The target is a DUF928 domain-containing protein from Chroococcales, and the sequence shown may be just one domain of it.

Target sequence: MENKSKPNPTVEENDSNRNPKKAAFNYNPPVDDAPQKGRKATAGRDDCPTVDKSLIALVPEWHLALTAEETPIFWFYIPYPFTIPQSAAIVLWDEQQNKVDEATVSITNTPGIISVRLPKTVLEIDKRYRVDFSVNCLDRNSNTSSSQPIVKSWLKRVALDNNLINELKSATTPRERYILYAANSIWYEALTELAQLRYNQSDAQQIVEDWEELLSQPEINLPELISEPIINCCRLKEN

Starting design, a 76-residue minibinder: NPDNPFDNPKQKALYARYAAAFQKYKSGEISKAEAERQWQELDDEADVVEKEIEQLVLRRRLRNGEGPYGRSAASQ

Co-folded model of the target and the binder:
Amino acid sequence: MENKSKPNPTVEENDSNRNPKKAAFNYNPPVDDAPQKGRKATAGRDDCPTVDKSLIALVPEWHLALTAEETPIFWFYIPYPFTIPQSAAIVLWDEQQNKVDEATVSITNTPGIISVRLPKTVLEIDKRYRVDFSVNCLDRNSNTSSSQPIVKSWLKRVALDNNLINELKSATTPRERYILYAANSIWYEALTELAQLRYNQSDAQQIVEDWEELLSQPEINLPELISEPIINCCRLKEN
Amino acid sequence: NPDNPFDNPKQKALYARYAAAFQKYKSGEISKAEAERQWQELDDEADVVEKEIEQLVLRRRLRNGEGPYGRSAASQ
């Protein structure tokens, strides 16, 4: 486990970061600025059903998305109403634009928010990567088109510092881990903890509030996804 | 290394301008509508820079005998 150097935070007296009833500062953005320009898909309507919302990668709008894991879980909103399985592709690139990993995913029961794992991926600490996610819409009858919707997002793996490691070991609930990850700029693990809570405890008012507050933060700016379902739809295809 | 977006001088300058517009919006110096207008202008410039970076990557791959996906671990 590698350490990330951080100023000594306000311990215990900063209740807004650890108080279950106050989430005014759910996510503390990192200093690594990289606007996620490609996180929402543009034109692709010729290949896919016409819908009001875009294909979206769930990443901060204005910052590099950080992970503390070798193998983070990636999250996407699929706006198309698929009732039969459709193919999607996820590709991981390093910052020299070499392909690091890829997978094909079968998706159905959308619209909704899905998760994707790349189980063979091993990210390196302090390295940046780009994730490309594209959807192949099969409801076009006879025309194969190159204009598939695609989203692109940048991420970086970071080491957890010793203080955060110890706090995580002491955490006894997923919500405590969410608060710790979010307060320490660890986007993917914060999102994963909270999304899994929302999926498992969809009627828990505190979780609903945490979700709304996270997605409404200016640095995240995904308020259109607050009411969208999280779905367990999707399987990696065997190579 | 200009084929890396985080080292490319034009891309770094664009990132700084995006960040400046966001901070002005967050502080209330400009409205959301004005920030979105500025971001749209930046998006247009970023599309050009993105294509230039793509061409630099393709040139590097051709110079190095790399495939369309870059180096393979097996070929190293």

The site on the target combines strand residues, including W93, Q97, R128 and W154, with loops bearing A34 to K37, W62, P218 and E219. The binder meets it with two helices and the loops at either end. All structures and binding changes described here are a computational model's predictions, not observations. Replacements always refer to the binder.

## Variant 1

P5Y+D47E changes a loop proline resting on target W154 and a helix 2 aspartate that forms a salt bridge with target K37. The variant comes out behind the starting design in the prediction. Y5 keeps the W154 contact and hydrogen-bonds to K37, but the longer E47 pairs with target R45 instead, and binder N4 loses its hydrogen bond to target E95. Either loss could contribute.

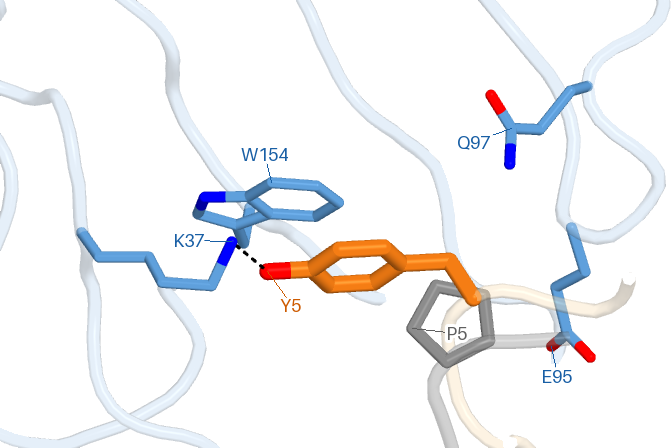
P5Y beside target K37, E95, Q97 and W154, with the old side chain gray, the new one orange and target residues blue. Each close-up shows one of several predicted models, with close polar atoms joined by dashes; the text goes by what most predictions agree on, which may be fewer bonds.

## Variant 2

In F22W+V57A+G70P, the original F22 lies against target W62, P218 and E219, V57 against target Q97, and G70 only grazes target N98. The combination is predicted to be severely damaging. The model cannot place the binder reliably, so there are no new contacts to show which replacement is responsible.

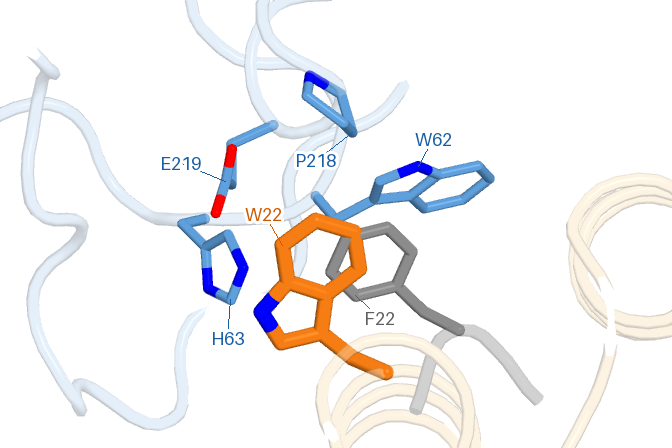
F22W with target W62, H63, P218 and E219.

## Variant 3

Y18F+A19M alters neighbors in helix 1: Y18 contacts target P35 and W62, while A19 brushes target D33. The modelled interface deteriorates. The binder shifts, F18 trades P35 for target E219, and M19 hardly reaches target P30. Binder F22 also leaves W62, so disturbed aromatic packing may outweigh the polar contacts gained elsewhere.

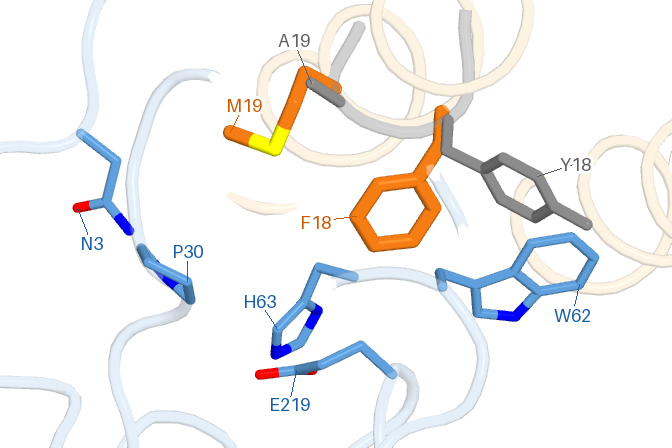
Y18F+A19M, old binder overlaid on the new pose, near target P30, W62, H63 and E219.

## Variant 4

F6I+K26A+E50I replaces a loop ring nestled among target A34, L64, R128 and W154, a lysine paired with target E219, and a glutamate at the fringe of target K37 and K152. This variant falls far behind in the prediction. No dependable binding geometry emerges. Losing both a well-surrounded ring and a salt bridge is a plausible cause, though their effects cannot be separated.

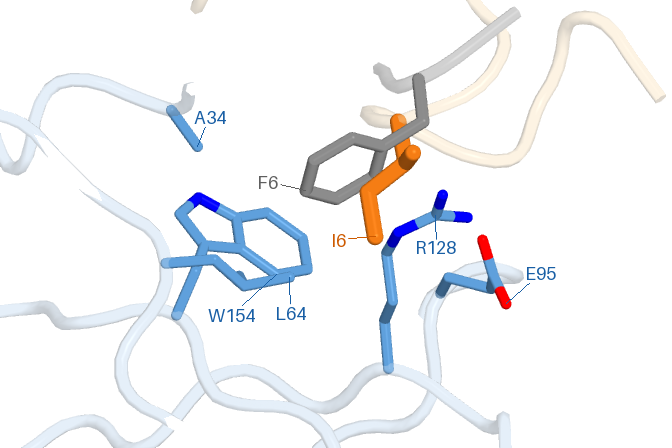
F6I amid target A34, L64, E95, R128 and W154.

## Variant 5

F6W+A33E+V57R changes the same ring beside target W154, a helix 2 alanine with no steady target contact, and the valine on target Q97. The predicted damage is large. The binder's placement is again uncertain. Tryptophan may fit poorly where phenylalanine sits, but either new charge could also be at fault.

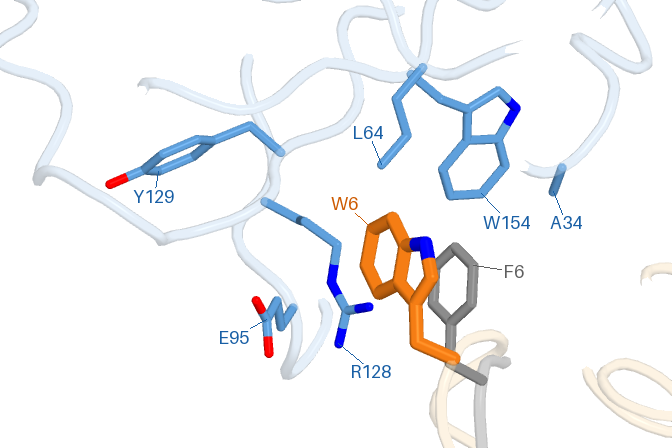
F6W amid target A34, L64, E95, R128, Y129 and W154.

## Variant 6

N4T+W39K+Y69F touches three regions: N4 hydrogen-bonds to target E95, W39 leans on target W62, and Y69 lies against target W93 and K99, with a backbone hydrogen bond to the latter. The modelled interface improves, and this becomes the running best.

T4 contacts target E95 and Q96, and F69 keeps its packing without the backbone bond. K39 lies along target E61 and W62 and hydrogen-bonds to the backbone of target Q36. Binder A21, F22 and K32 gain contacts with target W62, H63 and N221, respectively. A flexible, positively charged side chain may suit this partly acidic patch, though none of the three replacements is tested alone here.

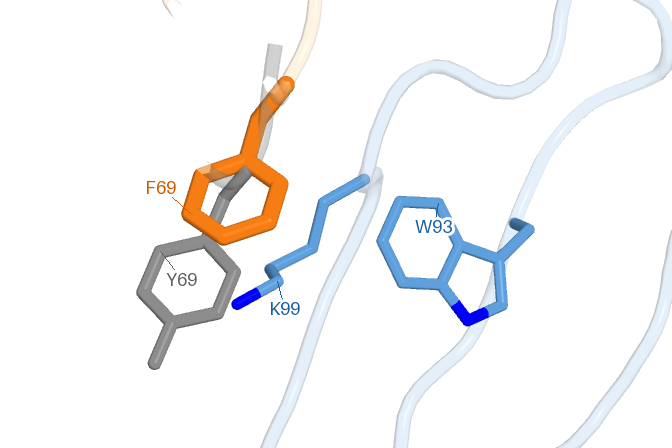
Y69F beside target W93 and K99.

## Variant 7

P5H+Y15W replaces the proline on target W154 and a helix 1 tyrosine covering target D33, A34 and P35. The pair is predicted to be advantageous and is carried forward. Both new rings keep the same partners. Binder R60 and R61 gain contacts with target Q96 and Q97, while binder E50 loses its salt bridges. These changes offer no clear explanation for the gain.

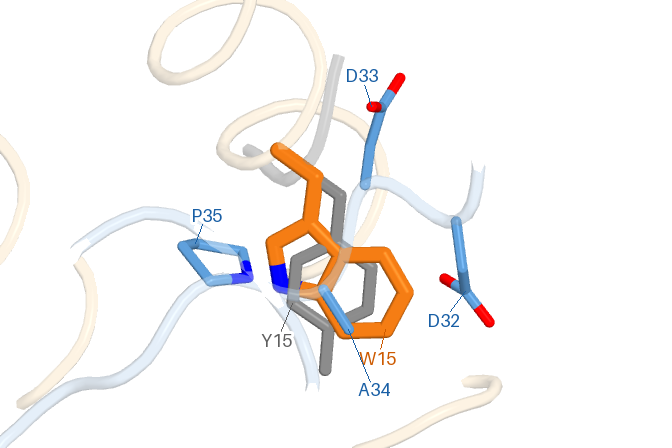
Y15W over target D32, D33, A34 and P35.

## Variant 8

A35V+V57I enlarges two helix 2 residues, one just within reach of target W62 and the other resting on target Q97. The prediction stays about level, and the running best stands. V35 now packs against W62 and I57 stays on Q97, but binder A21 leaves W62, so the extra bulk may merely exchange one contact for another.

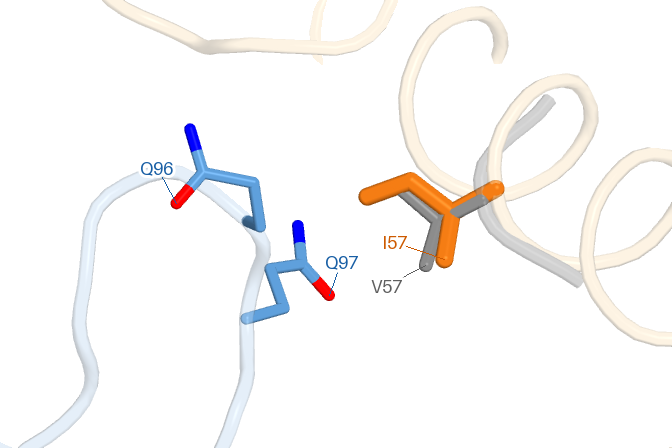
V57I beside target Q96 and Q97.

## Variant 9

In F22W+R60K, the outgoing phenylalanine contacts target W62, H63, P218 and E219, and the arginine hydrogen-bonds to the backbone of target Q96. The replacements are predicted to be tolerated, without displacing the running best. W22 retains all four partners, while K60 has no steady one. There seems to be room for a larger ring at 22, which suggests that F22W alone does not explain variant 2.

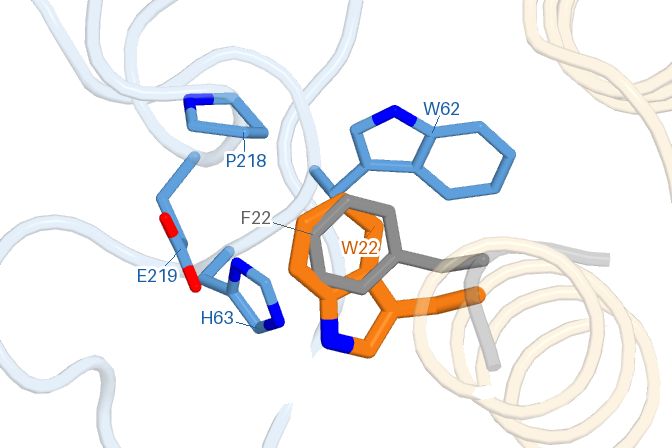
F22W against target W62, H63, P218 and E219.

## Variant 10

H5Y swaps the ring lying on target W154. Predicted binding is essentially unchanged, so histidine stays. Y5 packs on the same tryptophan, suggesting that either flat ring serves. This casts suspicion on D47E in variant 1, although the surrounding design differs.

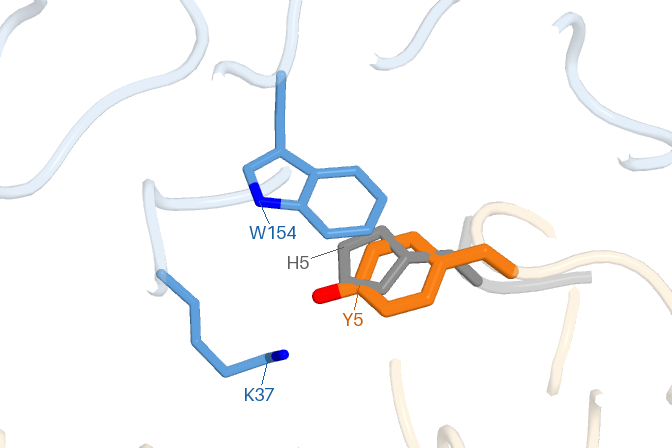
H5Y near target K37 and W154.

## Variant 11

W15F shrinks the ring covering target D33, A34 and P35. It comes out ahead in the prediction and becomes the running best. F15 gives up D33 but keeps A34 and P35, and binder E50 regains its salt bridge with target K37. A compact, nonpolar ring probably matches the alanine and proline well, with little need to reach the aspartate.

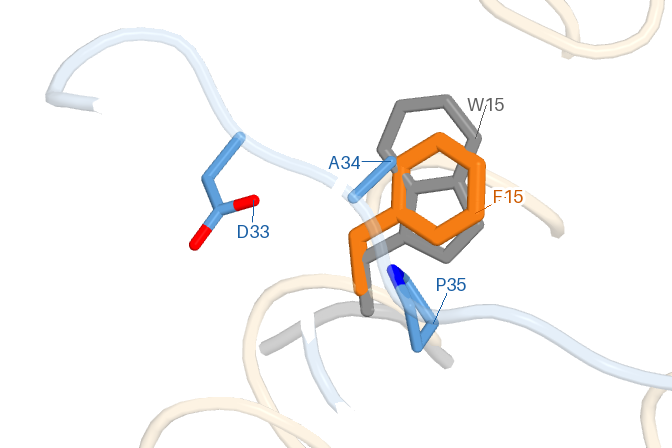
W15F over target D33, A34 and P35.

## Variant 12

F6V+F15Y alters the ring surrounded by target A34, L64, E95, R128 and W154, and the ring on target A34 and P35. The modelled interface deteriorates. Y15 keeps both partners, whereas V6 reaches only R128. Valine seems too small to fill this spot, although the added hydroxyl at 15 may share the cost.

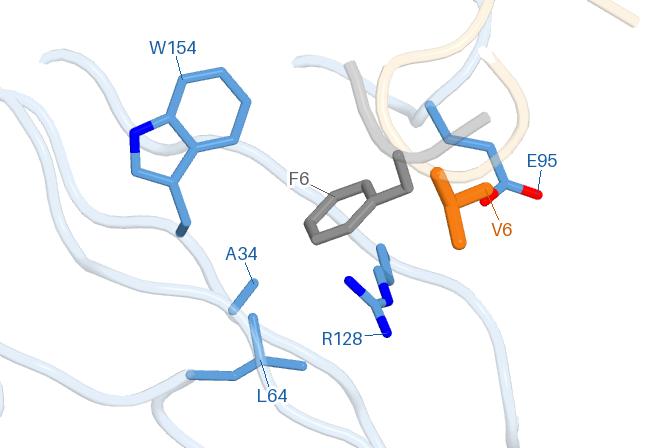
F6V amid target A34, L64, E95, R128 and W154.

## Variant 13

A21V+F22A+A73S changes an alanine on target W62, the ring spanning target W62, H63, P218 and E219, and a tail alanine skimming target K99. The result is predicted to be damaging. V21 and A22 both contact only W62, S73 has no lasting partner, and binder K26 comes off P218. The likeliest cause is the missing ring, which bridges two target loops.

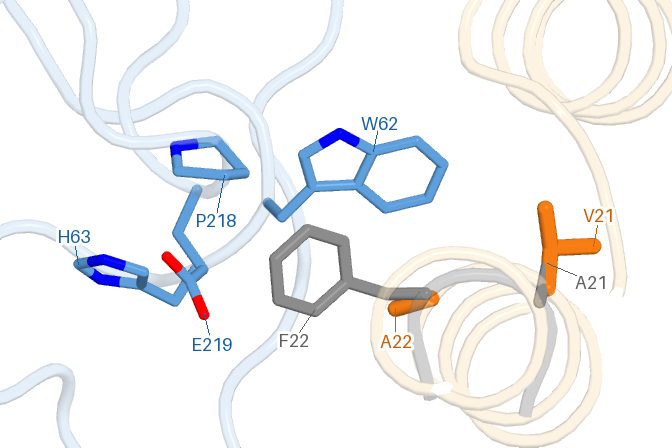
A21V+F22A with target W62, H63, P218 and E219.

## Variant 14

R71S shortens a tail residue whose backbone hydrogen-bonds to target N98. The prediction hardly moves, and arginine is retained. S71 only brushes N98, so that bond appears to contribute little.

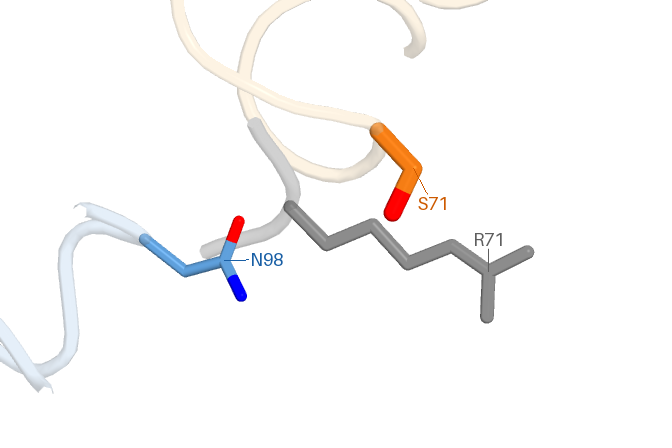
R71S beside target N98.

## Variant 15

F69Y restores the hydroxyl on the ring resting against target W93. This is predicted to be tolerated but brings no gain, and F69 remains. Y69 packs on W93 too, implying that the hydroxyl matters little and that Y69F is an unlikely source of the improvement in variant 6.

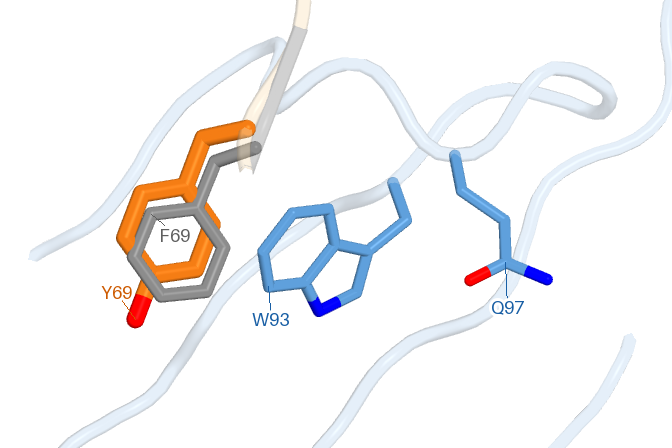
F69Y, old binder overlaid on the new pose, near target W93 and Q97.

## Variant 16

K39W reverts the lysine that contacts target E61 and W62 and hydrogen-bonds to the backbone of target Q36. The variant comes out behind in the prediction. W39 touches only W62, the binder shifts, and its A21, F22 and Y25 lose contact with target W62, H63 and P218, respectively. This single replacement supports lysine's role in variant 6: it probably supplies a useful polar contact while letting helix 1 settle against the target.

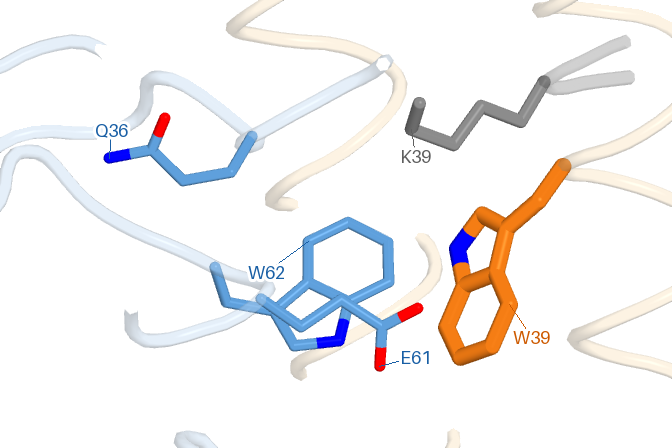
K39W beside target Q36, E61 and W62.

## Variant 17

Q11M+A74S changes a helix 1 residue and a tail residue, neither in steady contact with the target. The modelled interface is about as good as before, and neither replacement is kept. M11 and S74 also lack partners, which probably explains the indifference.

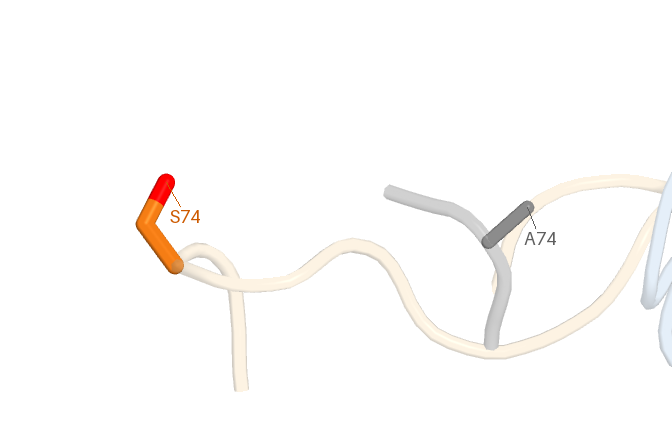
A74S, old binder overlaid on the new pose, with no target residue close enough to draw.

## Variant 18

E50D+E54D shortens two helix 2 acids, the first paired with target K37 and the second hydrogen-bonded to target Q97. The variant draws level with the running best in the prediction and is not adopted. Both aspartates preserve these interactions, so the carboxylate seems to matter more than its reach.

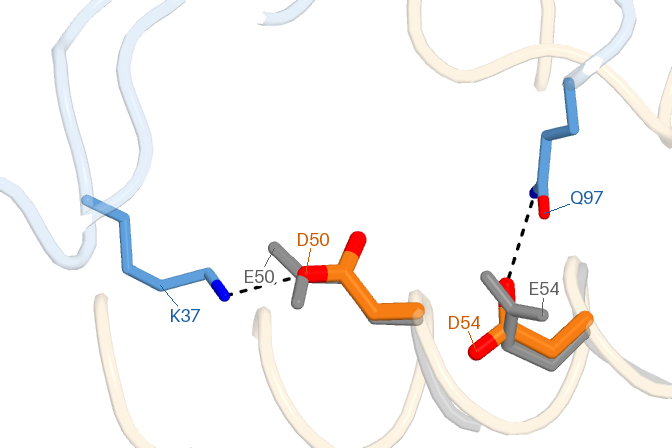
E50D+E54D with target K37 and Q97.

## What the predictions favor

The overall best is variant 11, which differs from the start by N4T+P5H+Y15F+W39K+Y69F. It comes out far ahead of the start in the prediction, with a confidently modelled interface.

Final sequence: NPDTHFDNPKQKALFARYAAAFQKYKSGEISKAEAERQKQELDDEADVVEKEIEQLVLRRRLRNGEGPFGRSAASQ

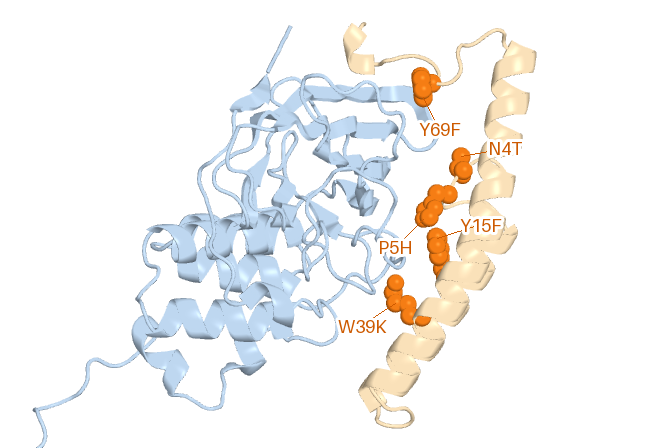
The final complex, with the target pale blue, the binder pale orange and side chains that differ from the start as orange spheres.

The predictions favor aromatic rings on the target's nonpolar patches. Binder position 6 suits phenylalanine among target A34, L64, R128 and W154. Position 15 prefers phenylalanine to tryptophan over target A34 and P35. Position 22 accepts either ring between target W62 and P218, while histidine or tyrosine at 5 covers target W154, and phenylalanine or tyrosine at 69 covers target W93.

Among polar contacts, the clearest predicted preference is lysine over tryptophan at binder position 39, beside target Q36, E61 and W62. The best design also pairs its K26 with target E219 and its D47 with target K37, and either acid serves at 50 and 54.

The predictions argue against replacing F6, shrinking F22, or altering Y18 and A19 together, though that evidence comes from combined replacements. Changes at binder positions 11, 71 and 74 offer no predicted benefit.